The target is a carrier domain-containing protein from Streptomyces, and the sequence shown may be just one domain of it.

Target sequence: MHTKQLTDTIIAFWERATGEDGLTPEDNFFDLGGDSLTAATILALVQREYGLEAELSLIFDNPTVEEFVESLDEKLTTAPHQGADV

Starting minibinder, 93 residues: SKGLTKEERRVQMAAPLAKGGLGAILVDFYDRGLEPDDPELDKMIRRHLKGAKELEALVELIKVVIAQAMKDPEEFAKDIKAIKAARAKLAAQ

Predicted starting complex, target first:
């Protein structure tokens, strides 16, 4: 997974979930007015796209796009996935 | 040993869950006494999500979160208590 491609995909998910456009890697989820339902929406899109275990901490602990992407990239390269979030 | 305990993680997560609809859904599920396989669960979740973006993906995620939480109902009860306390604190501000 190329980091540029992952970043572009995650920006698109954040834009879909928040209703904002023109987001950048430095944008912060909470500064955009994101609440827990918005966070869950982003994670739902990630889970469907990558088959990743859905953990709310992924976004709450990594609230900028670039932090989120870095943590997600690590999970995609090292973690079991495909709906194994139990 | 080192690392976050369940209680430390519960406290850390309660504040962001208190902000918005996911915490409300979890509390509603718990307060109704539903089981994860209750046929009314889908309807309850969708009622909370009227007008939500990415509705179908979100419903799927929330059911997974609930099923995961109910694997340990006693810990889930503590999670709910923490979310309620955080919501009350936020409302007082």

The site is largely helical. The target's Leu37, Ala40, Leu43, Ala44, Leu56 and Phe60 offer a nonpolar surface, and its Ser36 hydrogen-bonds with the binder's backbone. The target's Arg16, Arg48 and Asp61 form salt bridges with the binder's Glu54, Glu60 and Arg9, respectively.

Nothing here is measured: every structure and outcome is a computed prediction. Each mutant is made from, and compared with, the best design so far, called the baseline.

## Mutant 1: E56S

Does E56S undermine what the baseline already does well? No, it is predicted to keep pace. The binder's Glu56, in helix 4, only grazes the target's Arg48. Serine makes no lasting contact, and the binder's Ala57 also slips off that arginine, at no apparent cost. The starting design remains the baseline.

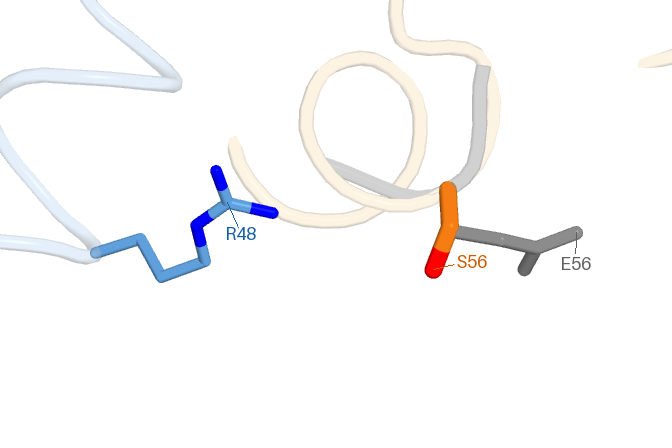
E56S is shown with the old side chain in gray, the new one in orange and the target's Arg48 in blue. Only one of the repeated predictions is pictured each time, with dashes for its possible hydrogen bonds; some don't hold up in repeat predictions, and the text doesn't count them.

## Mutant 2: L49R/K71S

Does L49R/K71S compromise binding? Yes, predicted binding weakens, and both swaps are dropped. In binder helix 3, Arg49 retains leucine's packing against the target's Leu37, adding a salt bridge to its Asp35 and a hydrogen bond to its Thr38. Position 71, in helix 4, has no stable contact either way. These contacts do not explain the decline, and neither swap can be blamed alone.

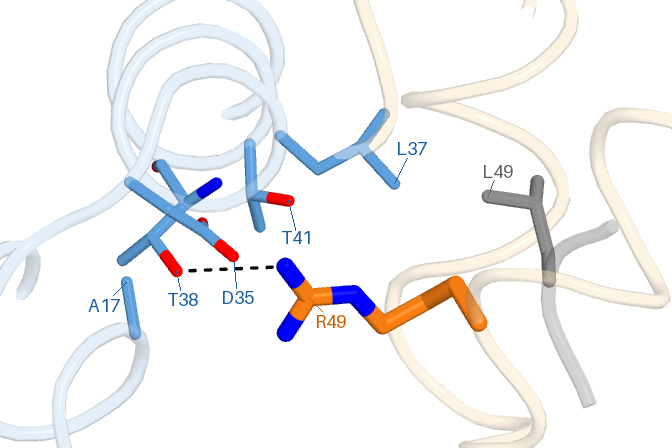
L49R is shown with the target's Asp35, Leu37 and Thr38.

## Mutant 3: L17Y

Would L17Y hurt the binder's grip? Yes, it is expected to weaken it greatly. Leu17, in binder helix 1, lightly brushes the target's Ser36, Leu56 and Phe60. With tyrosine, the binder cannot be placed reliably, perhaps because the ring lacks room. Leucine stays.

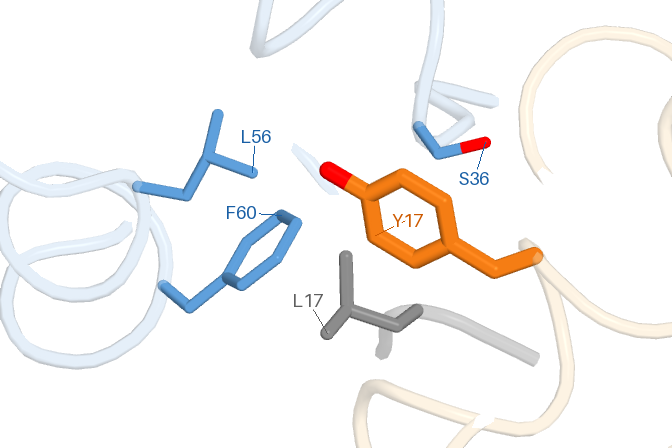
L17Y is shown with the target's Ser36, Leu56 and Phe60.

## Mutant 4: Q68W

What is the call on Q68W: keep, cut or indifferent? Cut; modelled binding is far worse. Gln68, in binder helix 4, just reaches the target's Glu53 and Ala54. Tryptophan leaves the docking uncertain, and one possible reason is that a bulky aromatic suits this polar edge poorly.

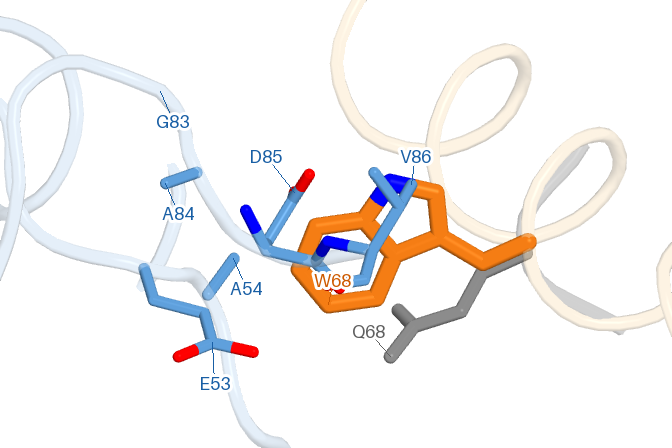
Q68W is laid onto the earlier design's pose, with the target's Glu53, Ala54 and Gly83 through Val86.

## Mutant 5: M13V/G23Q

Which word describes the effect of M13V/G23Q on binding? Decline, predicted to be steep. Met13, in binder helix 1, rests against the target's Leu56, Ser57 and Phe60, while Gly23, in binder helix 2, skims the target's Ser36. The mutant has no dependable bound arrangement and is discarded. Valine may be too short or glutamine too large, but their effects cannot be separated.

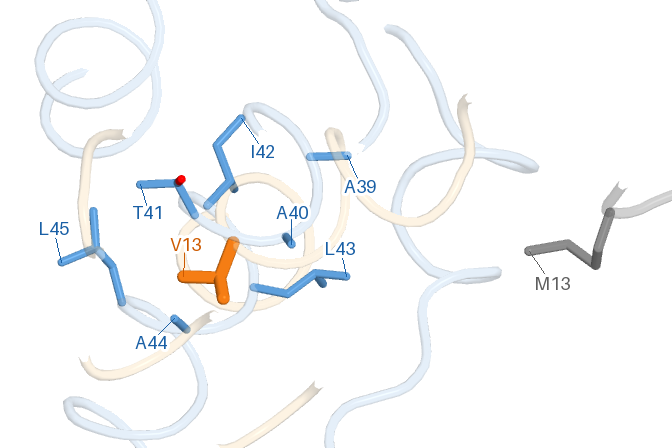
M13V is laid onto the earlier design's pose, with the target's Ala39 through Leu45.

## Mutant 6: L17H

Is L17H an upgrade or a downgrade? A large predicted downgrade. The light contacts of the binder's Leu17 with the target's Ser36, Leu56 and Phe60 again give way to an uncertain complex. Since histidine and tyrosine both fare badly, this spot seems to prefer an aliphatic side chain to a ring with polar atoms. Leucine is retained.

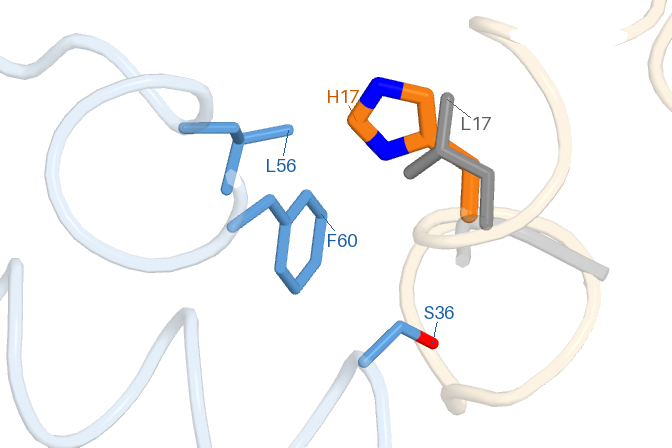
L17H is laid onto the earlier design's pose, with the target's Ser36, Leu56 and Phe60.

## Mutant 7: P16T

Does P16T undermine the baseline's strengths? No, it is predicted to build on them. Pro16, in binder helix 1, lies against the target's Phe60, whereas threonine reaches its Phe30 as well. Elsewhere, the binder's Gln68 gains a hydrogen bond to the target's Glu53. Wider coverage of the aromatic patch plausibly helps, and P16T joins the baseline.

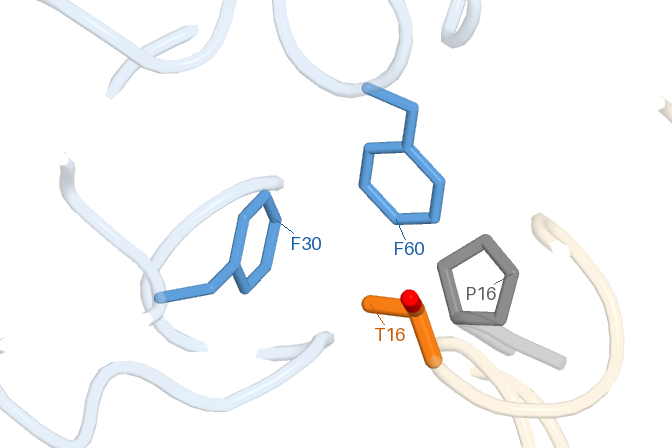
P16T is shown with the target's Phe30 and Phe60.

## Mutant 8: L22S

Does L22S compromise binding relative to the baseline? Yes, severely, according to the prediction. Leu22, in binder helix 2, makes a backbone hydrogen bond to the target's Ser36 and nestles against its Ser36 and Leu56. Serine could offer the same backbone bond, yet no convincing complex emerges, suggesting that the nonpolar side chain matters. The swap is dropped.

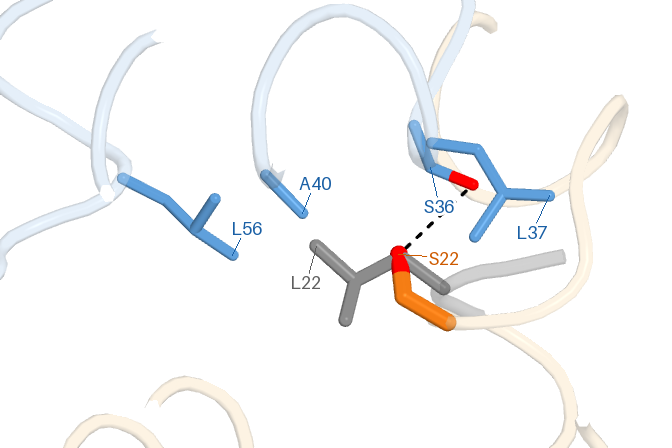
L22S is shown with the target's Ser36, Leu37, Ala40 and Leu56.

## Mutant 9: L58A

Would L58A loosen the binder's hold? Yes, computed binding falls sharply. Leu58, in binder helix 4, presses against the target's Ala40 and Thr41. With alanine the binder's placement becomes doubtful, probably because a methyl group cannot fill the space over these small residues. Leucine stays.

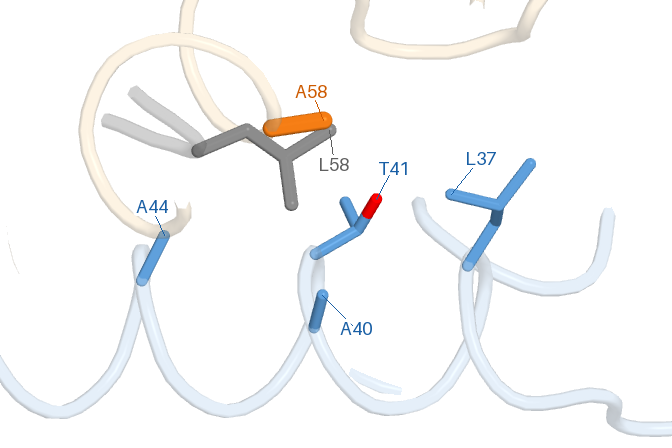
L58A is shown with the target's Leu37, Ala40, Thr41 and Ala44.

## Mutant 10: L61Y/V64N

Keep, cut or indifferent for L61Y/V64N? Keep; predicted binding improves, and both swaps enter the baseline. In binder helix 4, Tyr61 preserves leucine's packing against the target's Ala40, Leu43 and Ala44, extends to its Gln47 and Ala54, and hydrogen-bonds to the Ala54 backbone. The binder's Val64 leans on the target's Glu53, whereas Asn64 only brushes that residue and Gln47.

Packing shifts elsewhere too: the binder's Met13 gains the target's Leu56 as the binder's Val65 loses it, and the binder's Thr16 and Leu17 leave the target's Phe30 and Phe60, respectively. Tyrosine's reach and hydroxyl offer a plausible explanation, but neither swap is tested alone.

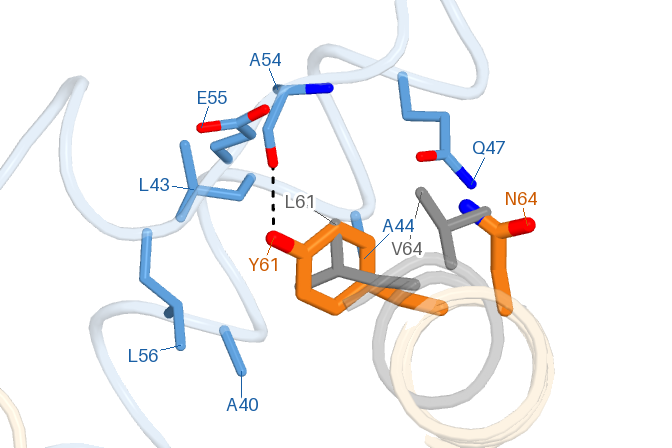
L61Y/V64N is shown with target residues including Ala40, Leu43, Ala44, Gln47 and Ala54.

## Mutant 11: G20H

What does G20H mean for predicted binding? Decline. Gly20, in a binder loop, sits lightly beside the target's Asp35 and Ser36. Histidine settles against Asp35, but the binder's Lys19 loses its backbone hydrogen bond to the target's Ser36. Glycine may permit the loop shape that this bond needs, and it stays.

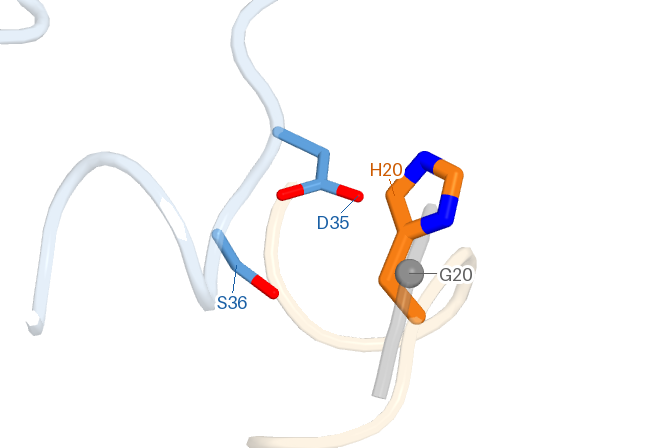
G20H is shown with the target's Asp35 and Ser36.

## Mutant 12: A52Q

For binding, is A52Q an upgrade or a downgrade? Neither; it is modelled as a sideways move. Ala52, in a binder loop, has no persistent target contact, while glutamine reaches the target's Leu37. The added contact brings no evident benefit, so the baseline stands.

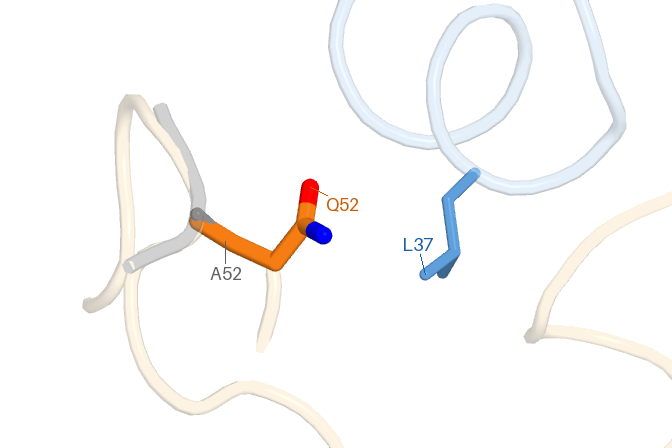
A52Q is shown with the target's Leu37.

## Mutant 13: M13Y

Does M13Y undercut what the baseline does well? No, predicted binding keeps pace. In binder helix 1, tyrosine retains methionine's contacts with the target's Ser57 and Phe60, gives up its Leu56 and hydrogen-bonds to its Asp61. The gain and loss may cancel, and methionine remains.

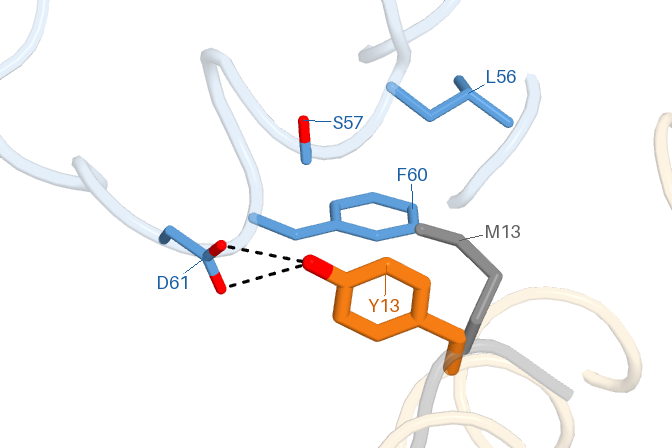
M13Y is shown with the target's Leu56, Ser57, Phe60 and Asp61.

## Mutant 14: Q12K

Does Q12K compromise binding? No, it is expected to match the baseline. Neither glutamine nor lysine engages the target consistently from this spot in binder helix 1, which may be why the added charge matters little. The swap is not carried forward.

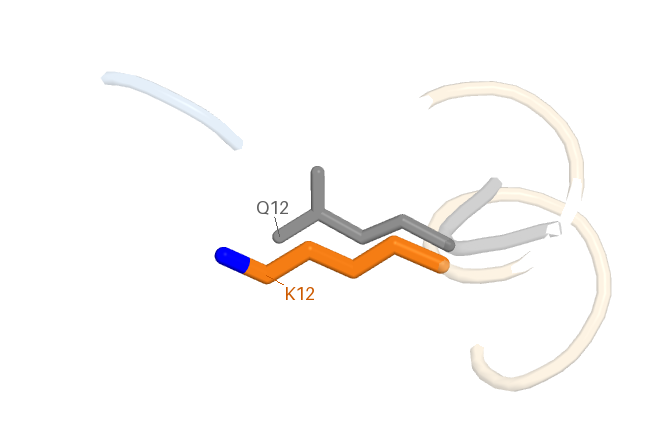
Q12K is shown with no target residue near enough to be drawn.

## Mutant 15: T16F

Would T16F hurt the binder's grip? No, it is predicted to improve it. In binder helix 1, Thr16 now rests only on the target's Phe60. Phenylalanine keeps that contact and spreads across the target's Phe29, Phe30, Asp35, Ser36 and Ala39. The binder's Gln12 also meets Phe60, while its Met13 leaves the target's Ser57. The ring appears to fill an aromatic-lined hollow that proline and threonine only border. T16F enters the baseline.

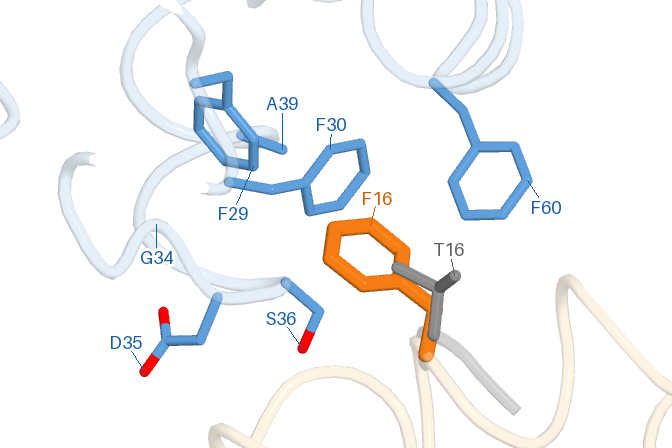
T16F is shown with target residues including Phe29, Phe30, Ala39 and Phe60.

## Mutant 16: E54D

What is the verdict on E54D: keep, cut or indifferent? Indifferent; computed binding is flat. In this binder loop, the shorter aspartate preserves the salt bridge to the target's Arg16 and contact with its Leu45, but loses its Thr41. The binder's Lys53 also parts from the target's Ala17. Keeping the charge may be enough, and Glu54 stays.

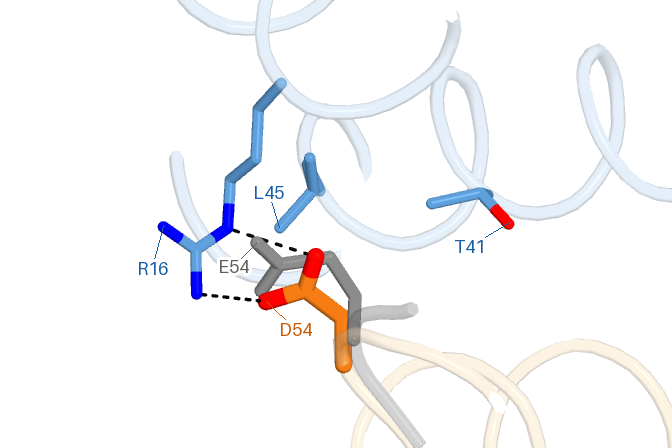
E54D is shown with the target's Arg16, Thr41 and Leu45.

## Mutant 17: N64H

What is the predicted binding consequence of N64H? None. In the current baseline, Asn64 of binder helix 4 hydrogen-bonds to the target's Gln47. Histidine instead lies against the target's Gln47 and Glu53, while the binder's Gln68 loses its packing against Glu53. The trade looks even, and asparagine remains.

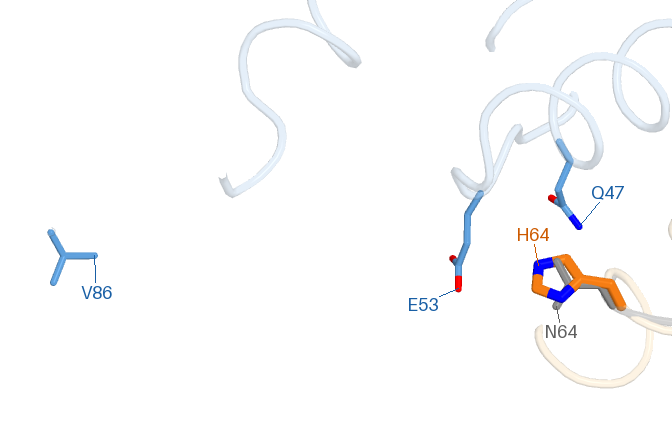
N64H is shown with the target's Gln47, Glu53 and Val86.

## Mutant 18: L58A

On the current baseline, is L58A an upgrade or a downgrade? A large predicted downgrade, as before. In binder helix 4, leucine covers the target's Ala40, whereas alanine merely grazes its Thr41 and Ala44. The binder's Asn64 also loses its hydrogen bond to the target's Gln47, and the binder's Gln68 its packing against the target's Glu53. Leu58 may help seat the whole helix, and it stays.

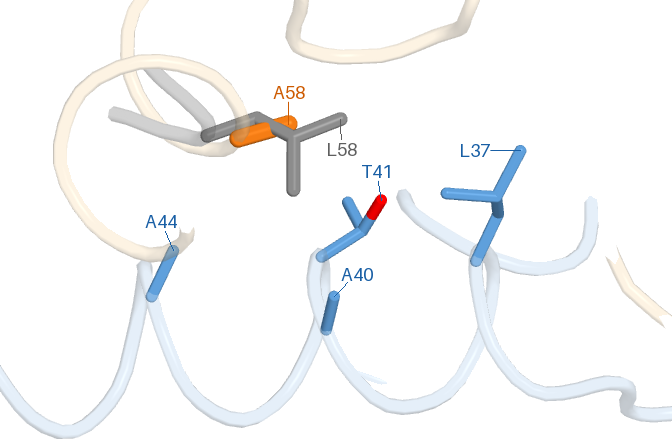
L58A is shown with the target's Leu37, Ala40, Thr41 and Ala44.

## What this target wants

The best design is mutant 15, which carries P16F/L61Y/V64N relative to the start. It is predicted to bind far better than the starting design, with a confidently modelled interface.

Final sequence: SKGLTKEERRVQMAAFLAKGGLGAILVDFYDRGLEPDDPELDKMIRRHLKGAKELEALVEYIKNVIAQAMKDPEEFAKDIKAIKAARAKLAAQ

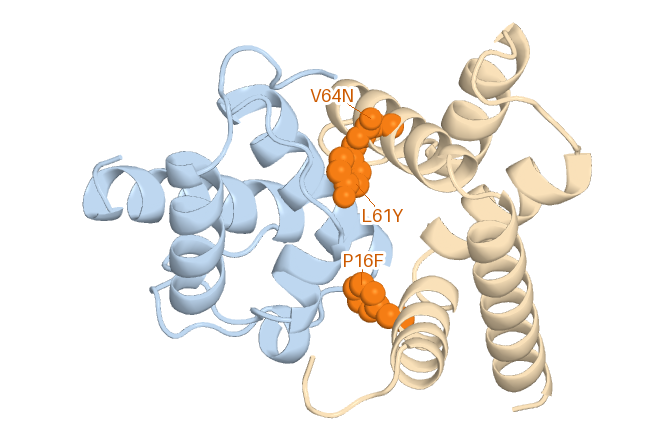
The final complex shows the target in pale blue, the binder in pale orange and the side chains that differ from the start as orange spheres.

The predictions favor a well-filled nonpolar interface. Binder position 16 does best with phenylalanine against the target's Phe29, Phe30 and Phe60. Leucines suit binder positions 17, 22 and 58, and position 13 accepts methionine or tyrosine. The binder's Tyr61 and Asn64 are favored as a pair, combining packing around the target's Leu43 with hydrogen bonds to its Ala54 backbone and Gln47.

Around this core, the favored design keeps Gly20 and backbone hydrogen bonds to the target's Ser36. It also retains salt bridges from the binder's Arg9 and Glu60, neither tested by a swap, and from position 54, where either acidic residue serves.

The predictions argue against shrinking the binder's Leu22 or Leu58, and against tyrosine or histidine at 17, histidine at 20, tryptophan at 68, and the pairs M13V/G23Q and L49R/K71S. Extra contacts alone do not ensure better predicted binding, and a residue that scarcely meets the target can still be hard to replace.